Side-chain preferences of a nanobody modelled against MmpR5

MmpR5 is a helix-turn-helix transcriptional regulator from Bacteroidota, and the sequence used here may represent one domain of it. The site combines a largely hydrophobic patch, formed by helices and strands, with a neighbouring loop rich in basic residues. All structures described here are computed, and every effect on binding is a prediction rather than a measurement.

Target sequence: MEAPVKKELIEALGMHFENLYKMPPLATRIYAMLILTGSEGQTFEELMEATEASKSSVSTSINLLLQTQKIEYFTKPGDRKRHFRKNVNYLKNRLVNYTQQANKELKLFELTCAFMKQNHQASYIKNEKLTTIYRDYLKAIKLLMETTINKLDEIN

Starting nanobody, 119 residues: QLQLVETGGGLVKPGGSLRLSCVVSGFSVSNLILAWVRQAPGKELEWVSSIDGGKGNTYYEDSVKGRFTISTDNAKNTLYLQMSSLKPEDTAVYYCAREDLISDDIVYWGQGTQVTVSS

This is the structural model for those sequences.
Amino acid sequence: MEAPVKKELIEALGMHFENLYKMPPLATRIYAMLILTGSEGQTFEELMEATEASKSSVSTSINLLLQTQKIEYFTKPGDRKRHFRKNVNYLKNRLVNYTQQANKELKLFELTCAFMKQNHQASYIKNEKLTTIYRDYLKAIKLLMETTINKLDEIN
Amino acid sequence: QLQLVETGGGLVKPGGSLRLSCVVSGFSVSNLILAWVRQAPGKELEWVSSIDGGKGNTYYEDSVKGRFTISTDNAKNTLYLQMSSLKPEDTAVYYCAREDLISDDIVYWGQGTQVTVSS
């Protein structure tokens, strides 16, 4: 597979992140730029220049990315200018959040099944195969996410 | 509402020392990027030193490195500038200031305190 041009990749990631994170277009393109820049990061001025967007809109976008922990700031030795970069723990934090959501969904799914078994037994029996498949799916996804989090922790 | 109140200025001889204080109200110093800026008579504002209250990083203008030390005290919610080996060219009004985290702009500053270094 041929490597894409950086500009095209920024746009593709940006469009994907708009849908995935429900974030404004400028914020998602800034996030894509910072992912592709890596650990060196970029300054506020570099991001304004690269996006050709207003100071206020870039500042708002960076603030949103900071507040959602998608990016972090740092300074380099001898340089007081702040640089922004992708949060190195984002993948782990995302999986922790998904695991919590899966735990909640599984608990509520079991309560729903118990309610249906008690109050609508014929419907429960009719759908028992479906509910078993979905319960097993939720349990499997939870285990996979927990296993992946442990593997990420072993790197550090 | 953010308030920045500087104290500790005065008259000192060359080679002397002085500690400036800035009491911060309305916000915790641990959540702010704080700076000292100064203005000599007839001159423009000059950035002196900054501290990231959260991460603890400190930065100094070249002419004050090794002579000035910026610090914070979270318990007193106070910013300090310890000045030593003072020179006549350090004579200025010193202001406690808040920097914007993202843009580095000075977004608020206090009333200032006078430092005079003379024989």

Numbering runs sequentially along each chain, without an antibody scheme. Initially, the binder's CDR3 sets Ile102 into the patch and reaches target Arg80 and Arg82 with Glu99, while CDR2 lies against target Tyr73 and Thr75. Each mutant is made from, and compared with, the best design so far, called the incumbent.

The first mutant is I33W/Y59N. Binder Ile33, in CDR1, rests against target Arg82, while Tyr59, in CDR2, hydrogen-bonds to target Thr75 and lies against Thr75, Asp79 and Arg80. The predicted effect is negative, and the complex cannot be modelled reliably. Tryptophan may crowd the arginine, or asparagine may cover too little of the loop.

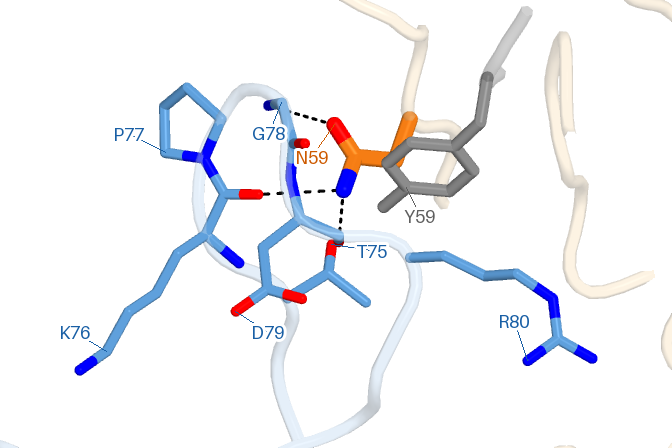
Binder swap Y59N beside target Thr75 to Arg80, with the old side chain gray, the new one orange and target residues blue. The close-ups each come from a single predicted structure, whose polar contacts are dashed; the text goes by what most predictions agree on, which may be fewer bonds.

L101W alters a CDR3 leucine that contacts target Tyr73 and Arg82 and hydrogen-bonds to the latter through its backbone. This swap has a negative predicted effect. No dependable pose emerges, so it is only an inference that the indole is too bulky for the space.

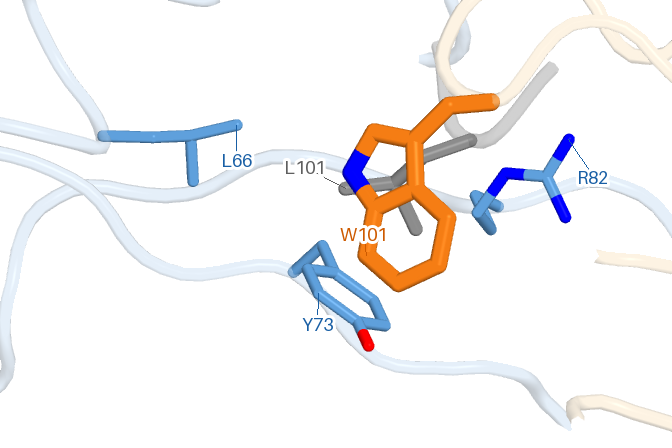
Binder swap L101W among target Leu66, Tyr73 and Arg82.

In D52G/S103D, the binder exchanges a CDR2 aspartate that touches and hydrogen-bonds to target Tyr73, and a CDR3 serine that meets target Phe44. The prediction is negative, with the binder's placement uncertain. Glycine cannot supply the side-chain hydrogen bond, and a carboxylate is costly to bury against an aromatic ring, so either swap could be responsible.

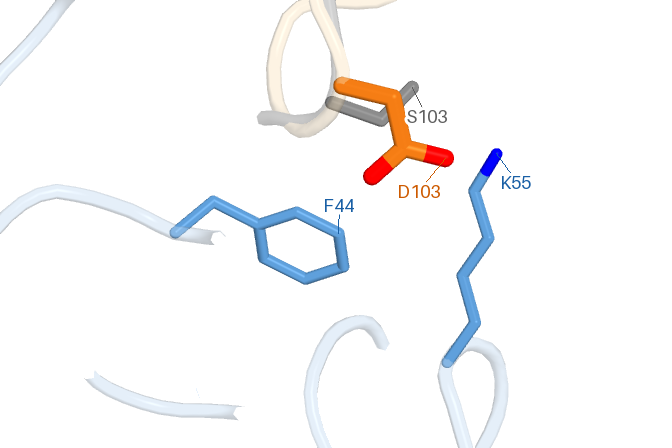
Binder swap S103D, overlaid on the incumbent's pose, near target Phe44 and Lys55.

I33P/I102V changes the CDR1 contact with target Arg82 together with the CDR3 isoleucine that sits among target Phe44, Ser59, Ile62, Asn63, Leu66 and Phe84. For this pair the predicted effect is negative, and no reliable contacts can be read. Proline may distort CDR1, although this mutant cannot separate the swaps.

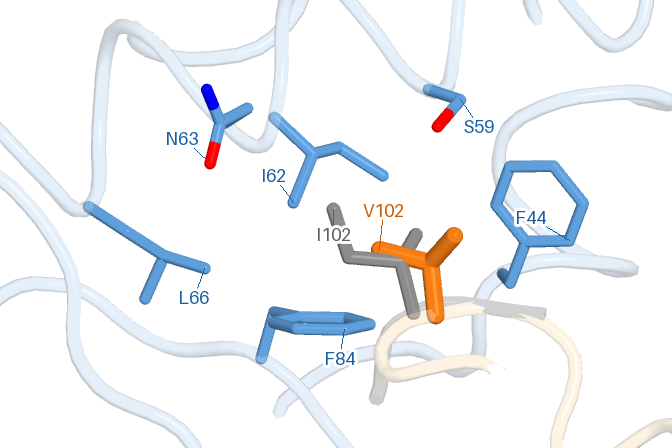
Binder swap I102V, overlaid on the incumbent's pose, with target Phe44, Ile62, Leu66 and Phe84.

N57E/D105N replaces binder Asn57, which grazes target Thr75 from CDR2, and binder Asp105, which forms a salt bridge from CDR3 to target Lys55. A negative effect is predicted, without a trustworthy model of the complex. Asparagine lacks the charge for that bridge, and the glutamate might be repelled by target Asp79.

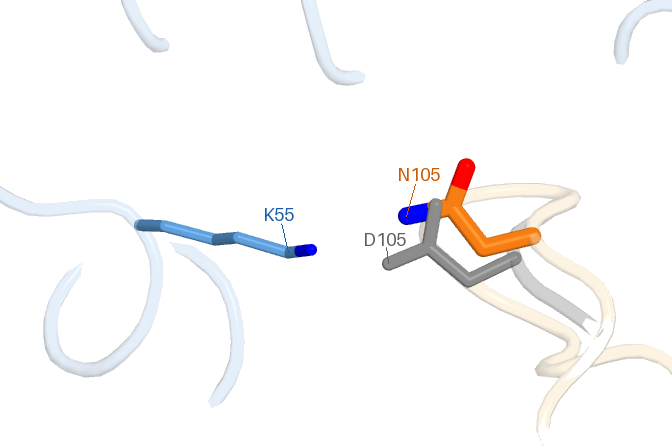
Binder swap D105N opposite target Lys55.

I102T changes only the binder isoleucine lodged in the patch around target Phe44, Ile62 and Phe84. Its predicted effect is negative, and the binding geometry remains unresolved. Threonine keeps the branched shape but brings a hydroxyl, which probably gives up water for little return among these nonpolar side chains.

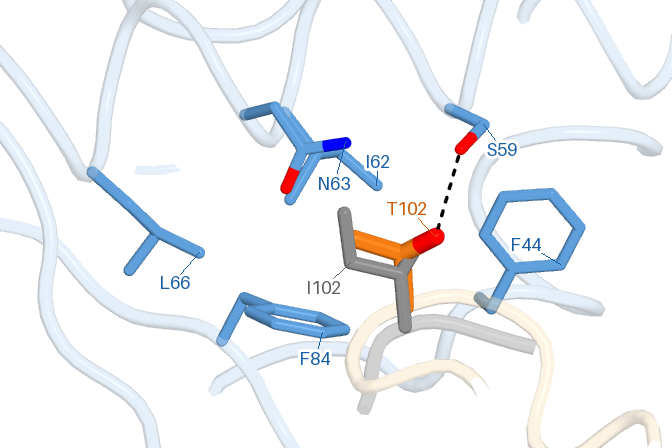
Binder swap I102T with target Phe44, Ser59, Ile62 and Phe84.

G54I/I102V combines a swap at CDR2 Gly54, which has no consistent target contact, with a shortening of the same isoleucine in the patch. The predicted effect is positive, and this mutant becomes the incumbent. Binder Val102 keeps target Phe44, Ser59, Ile62 and Phe84 but releases Asn63 and Leu66, while binder Ile54 just brushes target Tyr73. Neither swap can be credited alone. Valine is evidently tolerated, however, which suggests that polarity was the difficulty in I102T and casts suspicion on proline in I33P/I102V.

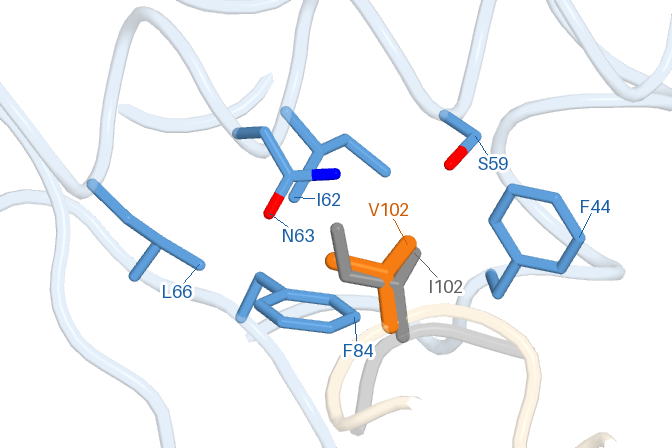
Binder swap I102V amid target Phe44, Ser59, Ile62, Asn63, Leu66 and Phe84.

On this background, S103T adds a methyl group to the CDR3 serine lying against target Phe44. The swap is carried forward, its predicted effect being positive. Binder Thr103 contacts both Phe44 and Lys55 of the target, and the extra packing plausibly explains the gain. It comes even though binder Asp104 moves back near the like-charged target Glu45, as in the starting design.

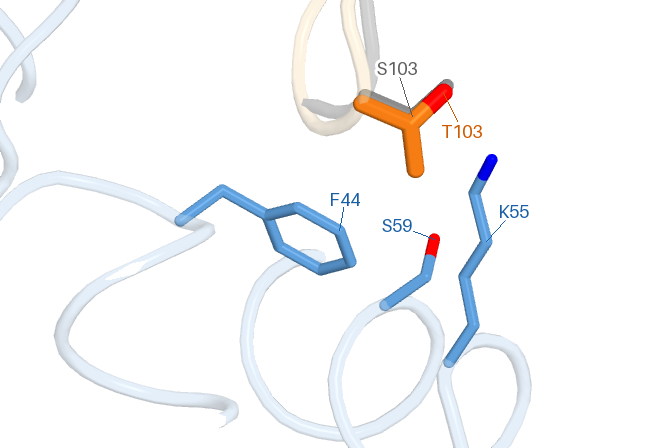
Binder swap S103T beside target Phe44, Lys55 and Ser59.

Y59D substitutes the CDR2 tyrosine that, in the incumbent, hydrogen-bonds to target Thr75 and covers Thr75 and Arg80. Here the predicted effect is strongly negative. The aspartate scarcely reaches target Arg80. Binder Asp100 loses its backbone hydrogen bond to target Arg82, and binder Asp104 parts from target Glu45 and from a salt bridge with Lys81, although binder Ile33 settles against target Arg82. A complementary charge apparently cannot replace the ring's reach and surface.

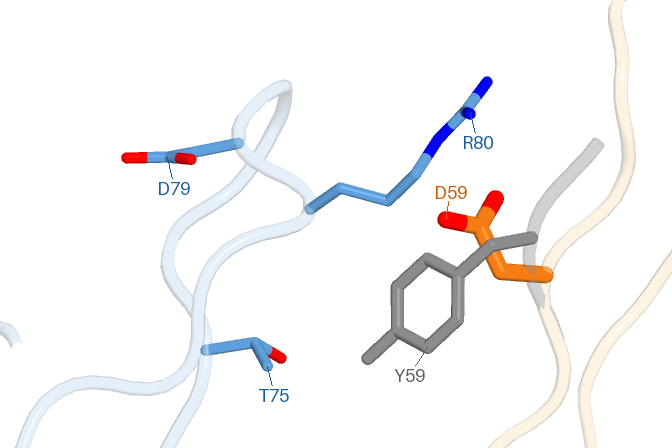
Binder swap Y59D near target Thr75, Asp79 and Arg80.

K55V/D105E involves two different lysines. The binder's own Lys55, in CDR2, lies along target Tyr73 and hydrogen-bonds to its backbone, whereas binder Asp105 pairs with the target's Lys55. Together the swaps have a negative predicted effect. Binder Glu105 preserves the salt bridge, but Val55 hardly meets the target tyrosine. That loss seems the likelier cause, despite a new hydrogen bond from binder Asn57 to target Thr75 and new contact between binder Leu101 and target Phe84.

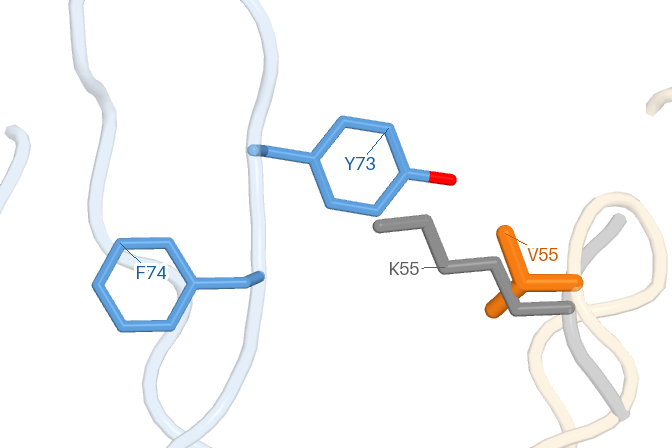
Binder swap K55V alongside target Tyr73 and Phe74.

I33V/I54L makes conservative swaps at two binder isoleucines, both now in glancing contact with target Tyr73, and Ile33 also with target Arg82. The effect is predicted to be negative. Binder Val33 rests against the arginine and Leu54 stays at the fringe of the tyrosine, so the contacts do not explain the result.

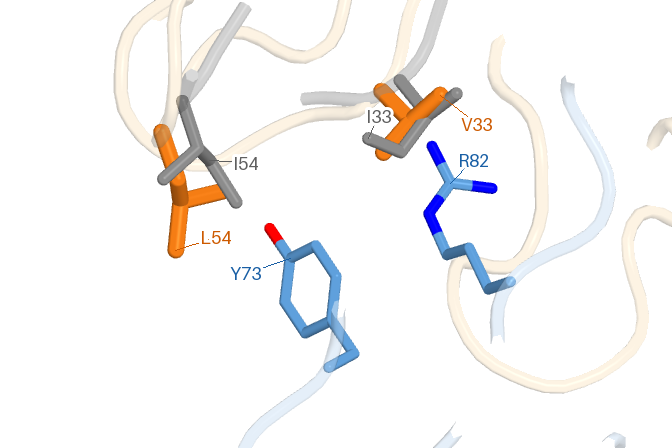
Binder swaps I33V/I54L with target Tyr73 and Arg82.

L101Q puts an amide in place of the CDR3 leucine that leans on target Tyr73 and Arg82. A large negative effect is predicted. The glutamine retains the tyrosine contact and the backbone hydrogen bond but no longer packs against the arginine, and binder Asp104 loses both its bridge to target Lys81 and its proximity to Glu45. The likely cost is partial burial of a polar group at the edge of the hydrophobic patch.

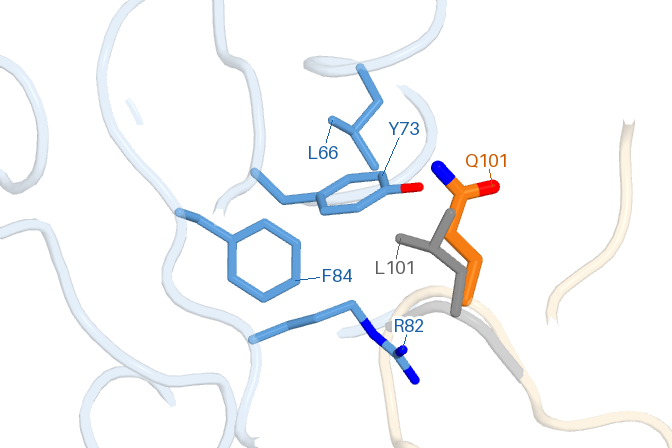
Binder swap L101Q among target Leu66, Tyr73, Arg82 and Phe84.

With I54V/D105L, the swaps fall on binder Ile54, at the margin of target Tyr73, and binder Asp105, the charged partner of target Lys55. The predicted effect proves negative. The valine remains marginal, while the leucine lies against the target lysine without balancing its charge. Loss of the salt bridge is a reasonable explanation, though the valine may contribute.

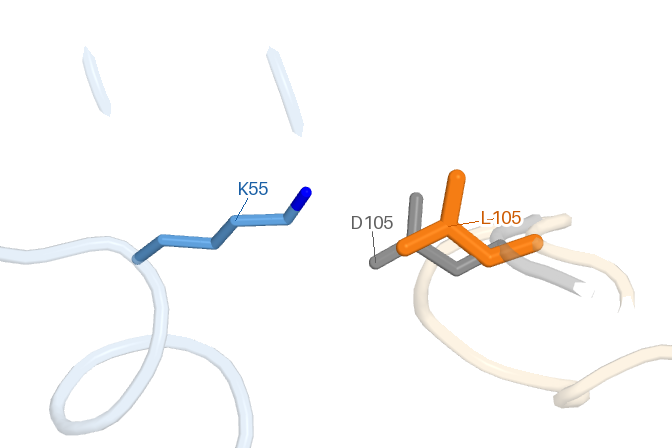
Binder swap D105L next to target Lys55.

I54R/L101M varies the same peripheral CDR2 isoleucine along with the CDR3 leucine on target Tyr73 and Arg82. This combination is negative in its predicted effect. Binder Arg54 only skims the tyrosine, and Met101 keeps its tyrosine contact and backbone hydrogen bond while trading packing against target Arg82 for Leu66. Binder Asp104 also leaves target Glu45. These contacts offer no clear cause, although both new side chains are more flexible and may be costlier to order.

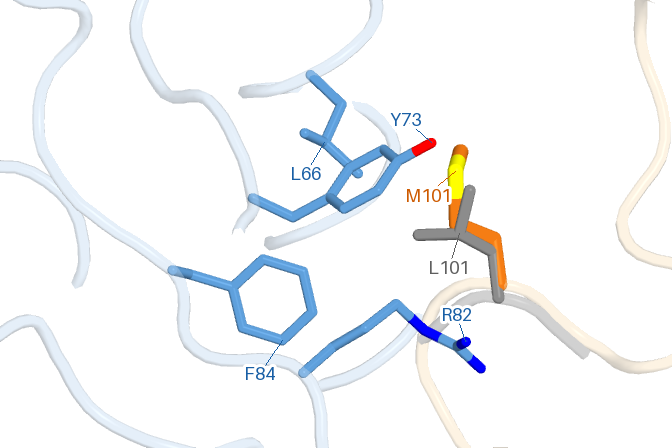
Binder swap L101M with target Leu66, Tyr73, Arg82 and Phe84.

Y59F/D104Q removes the hydroxyl from the binder tyrosine that hydrogen-bonds to target Thr75, and neutralises a CDR3 aspartate that bridges to target Lys81 and Arg82 but sits near Glu45. The predicted effect is positive, and both swaps enter the incumbent. Binder Phe59 still covers target Thr75 and Arg80. Binder Gln104 hydrogen-bonds to the backbone of target Arg80 and Arg82 and lies against Lys81 and Arg82. Target Arg82 also gains contact with binder Ile33, while losing the Asp100 backbone bond and Leu101 packing. Relief of charge repulsion and the new backbone bonds may underlie the gain, but neither swap is tested alone.

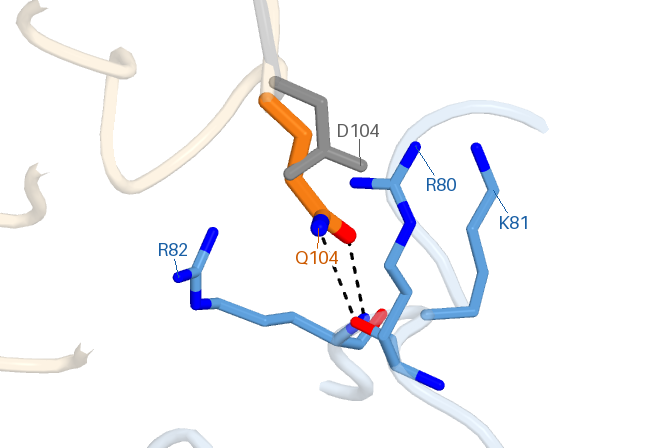
Binder swap D104Q beside target Arg80, Lys81 and Arg82.

The best design overall is therefore G54I/Y59F/I102V/S103T/D104Q. Relative to the start its predicted effect is strongly positive, and its interface is modelled with confidence.

Final sequence: QLQLVETGGGLVKPGGSLRLSCVVSGFSVSNLILAWVRQAPGKELEWVSSIDGIKGNTFYEDSVKGRFTISTDNAKNTLYLQMSSLKPEDTAVYYCAREDLVTQDIVYWGQGTQVTVSS

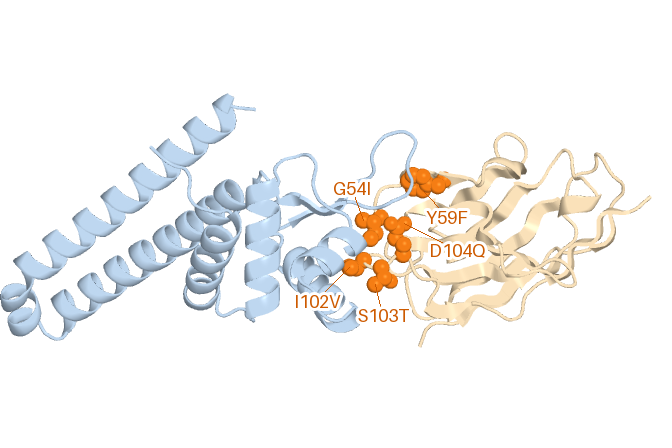
The final complex, with the target pale blue, the binder pale orange and side chains that differ from the start as orange spheres.

Against the target's hydrophobic patch and adjoining Tyr73, the predictions favor compact CDR3 side chains: leucine at 101, a branched nonpolar residue such as valine at 102, and threonine at 103. Against the basic loop they favor an aromatic ring at binder position 59, whose hydroxyl appears dispensable, accompanied by a neutral amide at 104. Binder acids belong where they have clear partners, with Glu99 facing target Arg80 and Arg82 and Asp105 facing target Lys55. Binder Asp52 and Lys55 hold target Tyr73 through hydrogen bonds, isoleucines at 33 and 54 line the periphery, and framework Trp47 supports target Arg80, although neither Trp47 nor Glu99 is varied.

The clearest things to avoid in the binder are a short acid at 59, a polar residue at 101 or 102, and a bulky ring at 101. With less certainty, because the evidence comes from paired swaps, the predictions also disfavor replacing Ile33, removing the hydrogen bonds to target Tyr73, or neutralising Asp105.